# Gripping a basic, partly greasy surface: substitutions in an antibody against the RNase P protein

How can a binder hold a surface that is crowded with positive charge but also has greasy patches? Acidic side chains can pair with the charge, and hydrophobic ones can fill the patches, but each has to sit in the right place. The target is the protein component of bacterial ribonuclease P, an enzyme that processes precursor tRNA.

Target sequence: MKKTYVIKQNHEFRRLYHRGKSVANRYLVLYCLKNRLGHNRLGLTVSAKYGCAVERNRAKRLFREAYRLHEAEFKPGFDFVLVARARMQGASCADVEKALLKAARDLHVVQDVKEGMNG

The binder is an antibody Fv, a heavy and a light variable domain.

Starting design: VH: EVQLVESGGGLVKPGGSLRLSCAASGFTFDFYVYNWVRQAPGKGLEWVGRIFLELIGDPTDYAAPVKGRFTISRDDSKNTLYLQMNSLKSEDTAVYYCTTVLNIGGGNEFFNYWGQGTLVTVSS VL: QSVLTQPPSVSGAPGQRVTISCTGSSSDWAYLEDVYWYQQLPGTAPKLIIYGDNKRPSGVPDRFSASKSGPSASLAITGLQAEDEADYYCQSITDSKDDTTVFGTGTKVTVL

Backbone model:
């Protein structure tokens, strides 16, 4: 059973922005930093400049869904932060999922899993 | 090649103001945190402050001696970092560096870049 | 408040090993995190030689190494060479709510 916890405190986000590895693509920036907790944590950042509250909440839902679908594929023991870029407005669930996975592979935080999923 | 080039240093009287610039090239400026670090003549390194991404709202942090007097900003369209220094004091005399650490994915390369520094002298 | 204390100077003959300590003074420093080490040659900007507590950037010789334990970190230089004569600074970020970056007090390495 895998469980990813939520990053809530501002200083934890800032540590990833400052010290974490990152990859950016059209829709998002993914930050990662190894932790000592034995489990993953996920933070989501959608700034006020991105859009109105409805648009920001949709972006957070897209991120949560994309991560949830692939949670088992991520290496354990990492903190992750996803930051929405403006072009993510209007993106489909599939667009965000693809963008997340590409960023994760580029950061080498995807496990060599035995593949049982048709993705 | 990656470069950070500071400019805008000079002689200023106590109570005066000065604006430093740091021009970046050779990498994607937008996605990184930048620090200002200073070194008084013959002294050690002292962190001045930092600025985070425009994408997350440009939050800044400052060292206590400069808080309220110095303001860091960035203009990602110009690949330029700024340090606005107000109410300058003699103890602000130093070489000022901009610096960053880049963790660039894909290549798994880790880079640390410093400019050459610009001298600020606060004297009557 | 948050201070990273280093010895003002250390020295060694060519080929010898020297170590530089870096110790947090505040009770908020129960464990140093994200320790960086910088070398500064006279008249130049600092250069990163250790990041992430103990990792070397590309191009830094393996005779530079670092370790940490609790509120303390250490840089070791083995096979000391004349070109290693420089000032050395540790750096860490406090894990307090201030998120302050702190440089060590600096150590001058002299090659005898």
């Amino acid at each position: 059973m895998k469980k990813t916890y939520v990053i809530k405190q501002n200083h934890e986000f800032r540590r990833l922005y400052h010290r974490g590895k990152s990859v950016a693509n059209r829709y998002l920036v993914l930050y990662c930093l190894k932790n000592r907790l034995g489990h993953n944590r996920l933070g989501l950042t959608v700034s006020a400049k991105y859009g109105c509250a409805v648009e920001r909440n949709r972006a957070k839902r897209l991120f949560r869904e994309a991560y949830r679908l692939h949670e088992a594929e991520f290496k354990p023991g990492f903190d992750f932060v996803l930051v929405a870029r403006a072009r993510m407005q209007g993106a489909s669930c599939a667009d965000v999922e693809k963008a997340l996975l590409k960023a994760a592979r580029d950061l080498h935080v995807v496990q060599d899993v035995k593949e049982g999923m048709n993705g | 090649e990656v470069q950070l080039v500071e400019s805008g240093g000079g002689l200023v009287k106590p109570g005066g103001s000065l604006r430093l610039s740091c021009a970046a090239s050779g990498f994607t400026f937008d996605f990184y945190v930048y620090n200002w670090v200073r070194q008084a003549p013959g002294k050690g390194l002292e962190w001045v402050g930092r600025i985070f991404l425009e994408l997350i709202g440009d939050p800044t942090d400052y060292a206590a001696p400069v808080k309220g007097r110095f303001t860091i900003s960035r203009d990602d369209s110009k690949n330029t970092l700024y340090l606005q220094m107000n109410s300058l004091k003699s103890e602000d005399t130093a070489v000022y560096y901009c610096t960053t650490v880049l963790n660039i994915g894909g290549g798994n390369e880790f880079f640390n870049y410093w400019g050459q520094g610009t001298l600020v002298t606060v004297s009557s | 408040q948050s201070v990273l204390t280093q010895p003002p100077s250390v020295s060694g003959a060519p080929g010898q090993r020297v170590t530089i300590s870096c110790t947090g003074s505040s009770s908020d420093w129960a464990y140093l995190e994200d320790v960086y080490w910088y070398q500064q040659l006279p008249g130049t900007a600092p250069k990163l030689i250790i990041y992430g507590d103990n990792k070397r950037p590309s191009g830094v010789p393996d005779r530079f190494s670092a370790s940490k334990s609790g509120p303390s970190a250490s840089l070791a230089i083995t096979g000391l060479q004349a070109e290693d004569e420089a000032d050395y600074y540790c750096q860490s970020i406090t894990d307090s709510k201030d998120d302050t970056t702190v440089f060590g007090t600096g150590t001058k390495v002299t090659v005898l």

Residues are numbered sequentially along each chain, not by an antibody scheme. Binder residues are always marked heavy or light; unmarked residues belong to the target. The site combines Arg14, Arg15, Arg19, Arg36, Arg85, Lys21 and His18 with the less polar Tyr17, Val29, Tyr31 and Val83. In the starting model, heavy Phe52, Leu55 and Ile56 cover the greasy part, while heavy Asp61 and light Glu33 and Asp95 pair with arginines.

All structures and outcomes here are computed, not measured, and real binding may differ. Each variant is compared with the current lead, at first the starting design.

## Heavy I56G

Problem: Heavy Ile56, in CDR-H2, packs against Tyr17, Thr45 and Val83. The substitution removes its whole side chain. What happens to the greasy contact?

Solution: Predicted binding is weaker, and the starting design stays the lead. Gly56 only grazes Ser47, and the modelled pose shifts: heavy Leu53 now reaches Tyr31 and Val83, heavy Leu55 reaches Tyr17, and heavy Pro59 leaves Arg14. Probably these new contacts do not make up for the missing hydrophobic side chain.

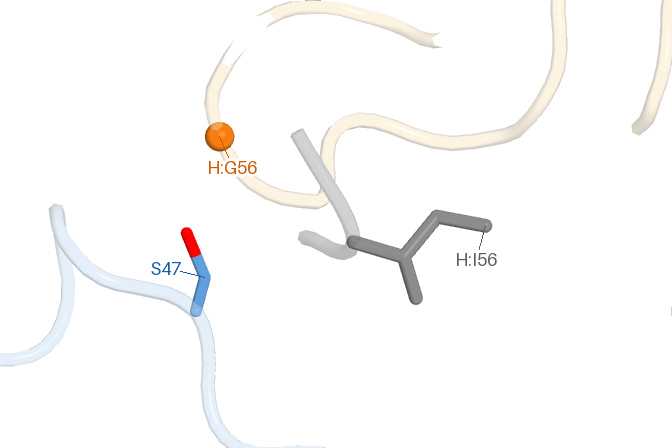
Heavy I56G near target Ser47, with the old binder laid onto the new pose; the old side chain is gray, the new one orange and the target blue. Dashes in these pictures mark polar contacts in a single prediction; the text goes by what most predictions agree on, which may be fewer bonds.

## Light Q91R

Problem: Light Gln91, in CDR-L3, has no steady contact with the target. The substitution puts a long, positively charged side chain there. How does a basic surface receive it?

Solution: The change is computed to be neutral, so the lead is kept. Arg91 merely brushes His18. Nearby, light Glu33 and Asp34 form salt bridges with Arg19, but heavy Arg50 and light Ile93 lose their packing on His18. These gains and losses may roughly cancel.

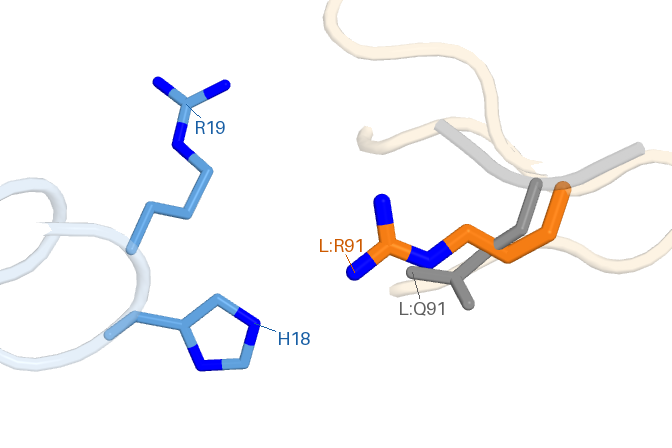
Light Q91R with target His18 and Arg19.

## Heavy I56L

Problem: Heavy Ile56 is again the site, still packed on Tyr17, Thr45 and Val83. Leucine is equally greasy and has the same number of atoms, but branches differently. Is that close enough?

Solution: This substitution is computed to be unfavorable, and the lead does not change. Leu56 keeps Tyr17 and Val83 but loses Thr45. Since hydrophobicity is nearly unchanged, side-chain shape likely matters here.

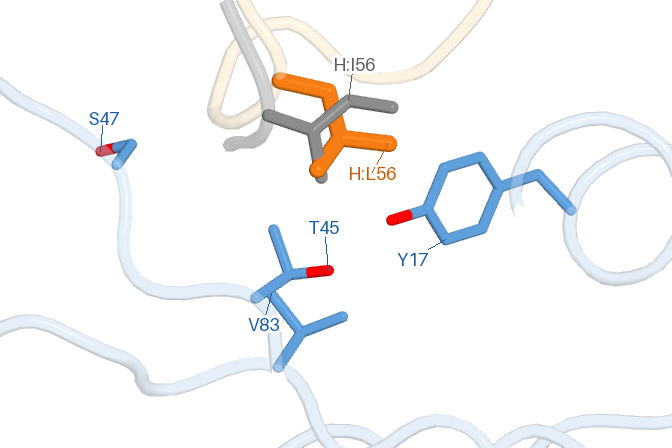
Heavy I56L with target Tyr17, Thr45, Ser47 and Val83.

## Heavy F52M

Problem: Heavy Phe52, in CDR-H2, packs on Arg14, Tyr17 and His18. Methionine is also hydrophobic, but flexible and without a ring. Can it do the same job?

Solution: Predicted binding drops, so the variant is set aside. Met52 still packs on Tyr17 and His18 but not on Arg14. The backbone of heavy Thr60 gains a hydrogen bond to Arg14, while heavy Phe31 loses Val29. A likely reason is that an aromatic ring suits this mix of tyrosine, histidine and arginine better.

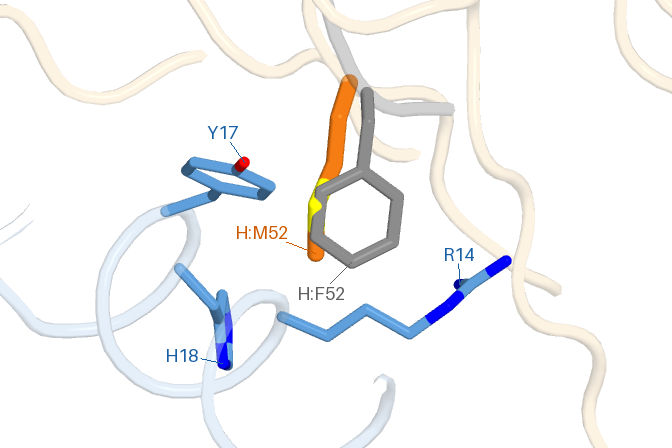
Heavy F52M with target Arg14, Tyr17 and His18.

## Heavy L55T

Problem: Heavy Leu55, in CDR-H2, packs on Val83. Threonine is smaller and carries a hydroxyl group. What does this spot make of a more polar side chain?

Solution: The substitution is computed to be strongly unfavorable, and the lead stands. Thr55 packs on Ser47 instead of Val83. The loss of a greasy side chain facing a greasy partner probably contributes.

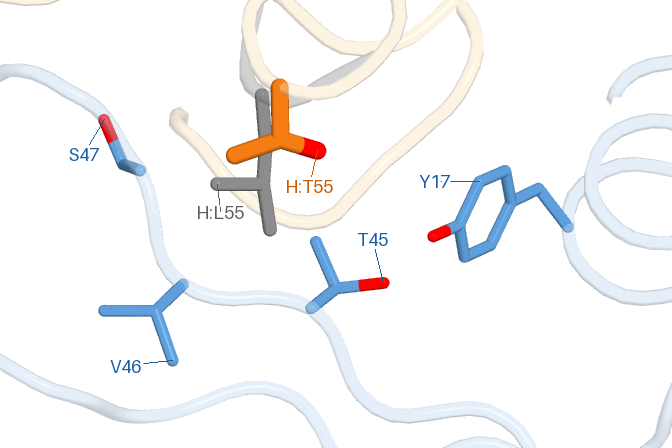
Heavy L55T with target Tyr17, Thr45, Val46 and Ser47, the old binder laid onto the new pose.

## Light D34Y

Problem: Light Asp34, in CDR-L1, makes no steady contact in the current lead, though the surface around it is basic. The substitution trades its negative charge for a large aromatic ring. Is that a good exchange?

Solution: It is computed to be favorable, and this variant becomes the current lead. Tyr34 packs on Arg19. The backbones of heavy Thr60 and heavy Asn108 gain hydrogen bonds to Arg14 and His18, while heavy Phe31 loses Val29. An aromatic ring can pack well against arginine, which may explain part of the gain.

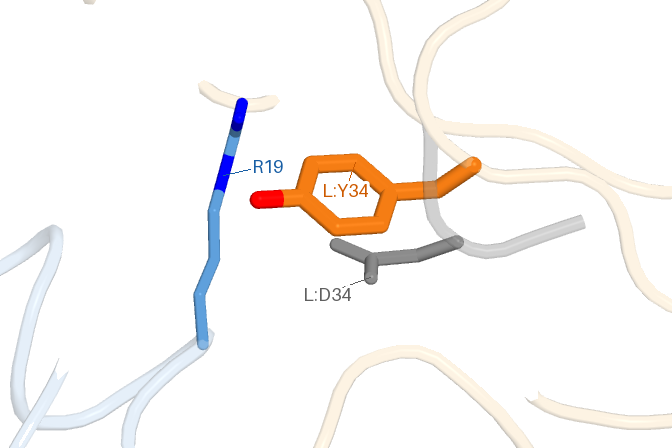
Light D34Y with target Arg19, the old binder laid onto the new pose.

## Heavy G106T

Problem: Heavy Gly106, in CDR-H3, lightly touches Gly20 and Lys21. Threonine adds a small, branched side chain. Does the loop profit from it?

Solution: Predicted binding is about the same, and the D34Y variant remains the lead. Thr106 makes the same slight touches. Light Asp95 gains a salt bridge with Arg15, while light Tyr34 no longer packs on Arg19, so the effects may offset each other.

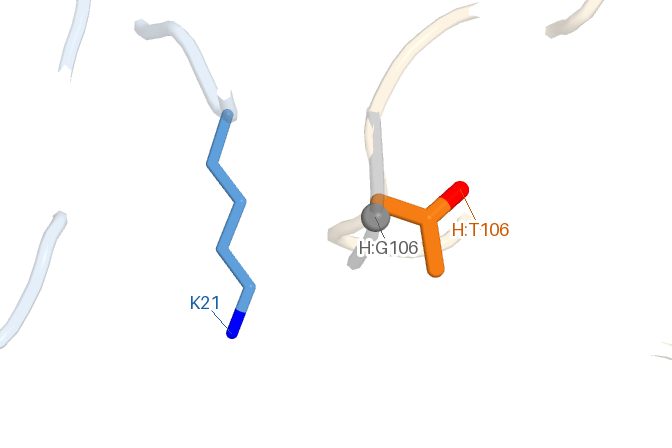
Heavy G106T with target Lys21.

## Light T100P

Problem: Light Thr100, in CDR-L3, has no steady target contact. Proline would stiffen the backbone at this point. Can a residue away from the target still matter?

Solution: Predicted binding is weaker, and the lead is retained. Pro100 touches nothing on the target either, but light Tyr34 loses its packing on Arg19. That loss alone is a poor explanation, because G106T shows it too without a predicted penalty. Proline's rigidity may disturb the loop, though the contacts do not show this.

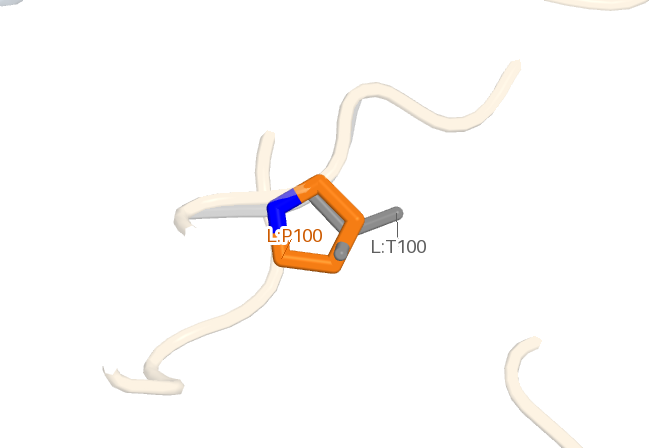
Light T100P, with no target residue close enough to be drawn.

## Light I93T

Problem: Light Ile93, in CDR-L3, packs on His18. Threonine keeps a branched shape but is more polar. Does this contact need a greasy side chain?

Solution: The variant is computed to be on a par with the lead, which stays in place. Thr93 still packs on His18. Heavy Glu109 gains packing on His18 and a salt bridge with Arg19, while light Tyr34 lets go of Arg19. Perhaps a histidine neighbor tolerates either side chain.

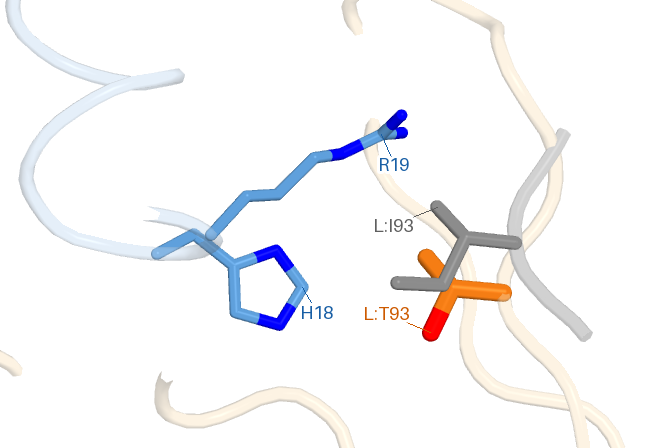
Light I93T with target His18 and Arg19.

## Heavy F52V + light Y34A

Problem: In the current lead, heavy Phe52 packs on Tyr17 and His18, and light Tyr34 packs on Arg19. Both aromatic rings are replaced at once by small aliphatic side chains. How much of the interface rests on them?

Solution: The pair is computed to be strongly unfavorable, and the lead is unchanged. The model settles on no reliable placement, so no new contacts can be read from it. Losing two rings plausibly weakens the grip, but the shares of the two substitutions cannot be separated.

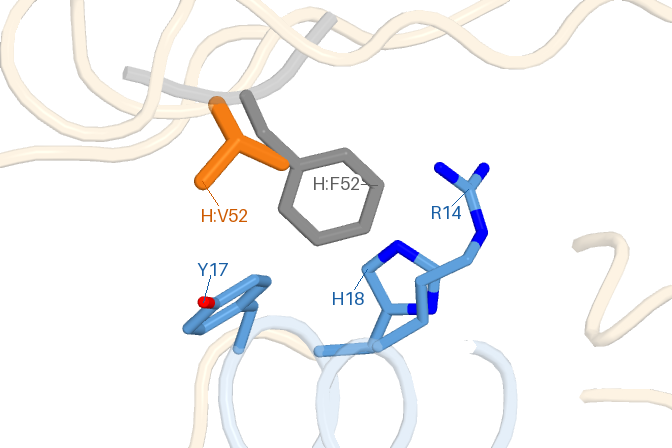
Heavy F52V with target Arg14, Tyr17 and His18.

## Heavy F52Y + light E33Y

Problem: Heavy Phe52 packs on Tyr17 and His18, while light Glu33, in CDR-L1, has no steady contact in this lead. Both become tyrosine, so position 52 keeps a ring and gains a hydroxyl, and position 33 loses its charge. What follows?

Solution: Predicted binding is weaker, and the lead holds. Heavy Tyr52 packs on Arg14 and Tyr17 but gives up His18, light Tyr33 finds no steady contact, and heavy Thr60 loses its backbone hydrogen bond to Arg14. The added hydroxyl or the lost acid could be responsible; the pair does not say which.

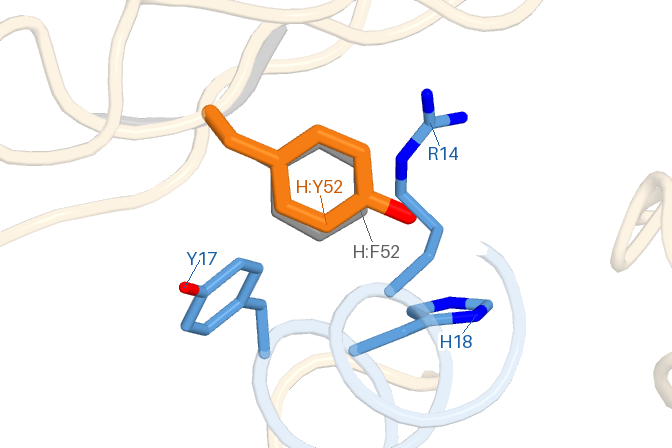
Heavy F52Y with target Arg14, Tyr17 and His18.

## Heavy E109S

Problem: Heavy Glu109, in CDR-H3, packs on Arg19, though without a salt bridge in the current lead. Serine is small and uncharged. What does giving up an acid beside an arginine do?

Solution: The substitution is computed to be favorable, and the variant becomes the current lead. Ser109 only skims His18 and Arg19. The contacts do not explain the gain; at most, they suggest that the glutamate was not well paired.

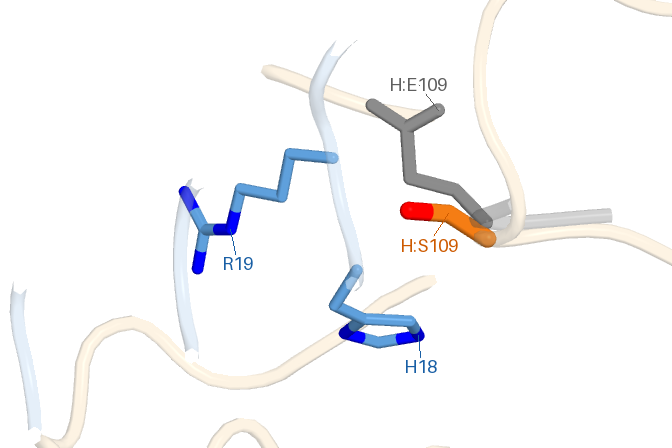
Heavy E109S with target His18 and Arg19.

## Heavy S109M

Problem: Heavy Ser109 now touches His18 and Arg19 only lightly. Methionine is long and greasy enough to reach further. Does filling the space help?

Solution: Predicted binding is essentially level, so Ser109 stays. Met109 does pack on His18 and Arg19, yet the extra contact brings no predicted advantage. Perhaps a greasy side chain gains little beside such polar neighbors.

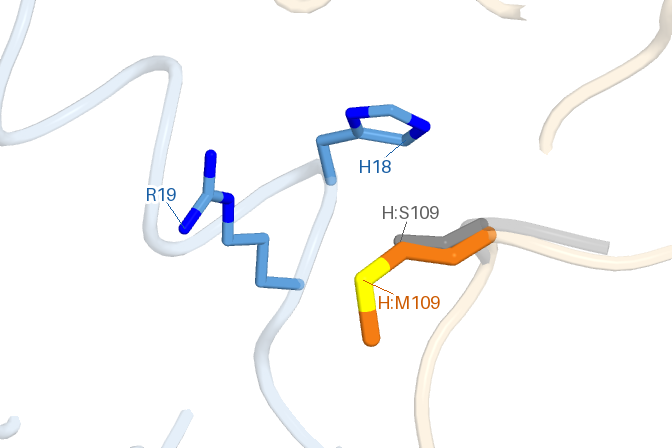
Heavy S109M with target His18 and Arg19.

## Heavy G105S + heavy G106T

Problem: In CDR-H3, heavy Gly105 has no steady contact, and heavy Gly106 lightly touches Arg19 and Lys21. Both glycines gain small side chains with hydroxyl groups. How does the loop respond?

Solution: The pair is computed to be favorable, and it is carried forward as the lead. Ser105 lightly touches Lys21 and Ser22, and Thr106 touches Lys21. Heavy Ile104 now packs on Ser22 and forms a backbone-to-backbone hydrogen bond with it, and heavy Phe52 packs on Arg14 again. Replacing flexible glycines may steady the loop. G106T alone is neutral in an earlier lead, but that does not settle how the credit divides here.

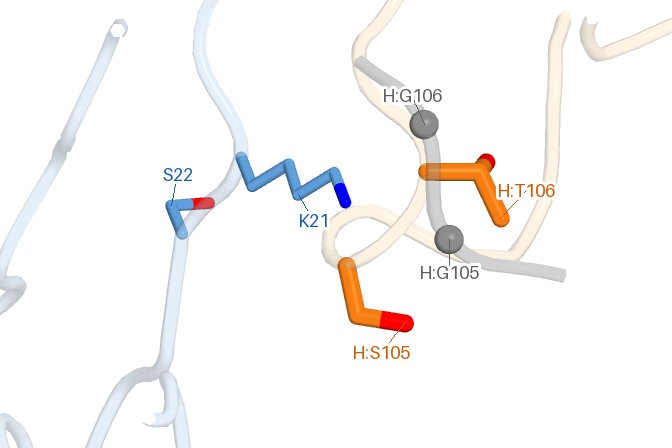
Heavy G105S and G106T with target Lys21 and Ser22.

## Heavy S105L

Problem: Heavy Ser105 lightly touches Lys21 and Ser22. Leucine is larger and purely hydrophobic. Is there something greasy for it to meet?

Solution: Predicted binding is about equal, and Ser105 is kept. Leu105 brushes Lys21, Ser22, Val23 and Leu107, but heavy Phe52 loses its packing on Arg14. The wider but still light contact may be balanced by that loss.

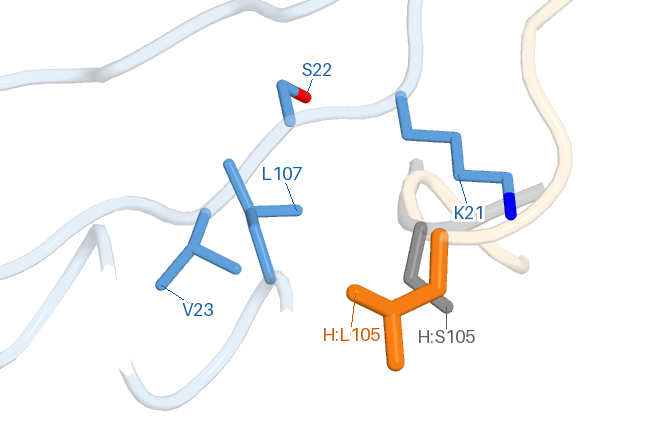
Heavy S105L with target Lys21, Ser22, Val23 and Leu107.

## The final design

The best design overall carries light D34Y and heavy E109S, G105S and G106T. Its predicted binding is far stronger than that of the starting design, and its interface is modelled with confidence.

Final design: VH: EVQLVESGGGLVKPGGSLRLSCAASGFTFDFYVYNWVRQAPGKGLEWVGRIFLELIGDPTDYAAPVKGRFTISRDDSKNTLYLQMNSLKSEDTAVYYCTTVLNISTGNSFFNYWGQGTLVTVSS VL: QSVLTQPPSVSGAPGQRVTISCTGSSSDWAYLEYVYWYQQLPGTAPKLIIYGDNKRPSGVPDRFSASKSGPSASLAITGLQAEDEADYYCQSITDSKDDTTVFGTGTKVTVL

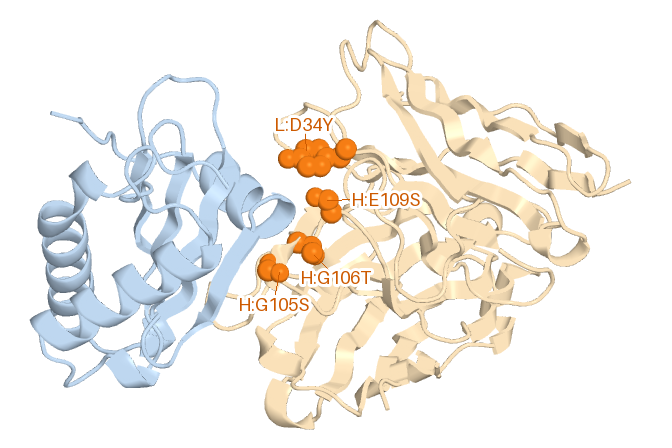
The whole final complex, with the target pale blue, the binder pale orange and the side chains that differ from the start as orange spheres.

## What this target wants from a binder

The predictions favor a greasy CDR-H2 core. Heavy 56 wants isoleucine, as both glycine and leucine are predicted to be worse, and heavy 55 wants leucine rather than threonine. Heavy 52 favors phenylalanine: methionine alone is unfavorable, while valine and tyrosine were tried only alongside other substitutions, so their verdicts are less certain.

Around this core, the arginines need suitable partners. Light Tyr34 offers Arg19 an aromatic ring. In the final model, heavy Asp61 pairs with Arg14 and light Asp99 with Arg15 and Arg19; neither was varied, so keeping them is sensible but untested. An acid is not automatically useful near an arginine, since serine is predicted to beat glutamate at heavy 109.

In CDR-H3, serine and threonine at heavy 105 and 106 are favored as a pair. Light 93 accepts isoleucine or threonine. The predictions advise against shrinking or polarizing the CDR-H2 core, against proline at light 100, and against assuming that more contact means stronger binding: methionine at heavy 109 and leucine at heavy 105 reach more of the target without a predicted gain.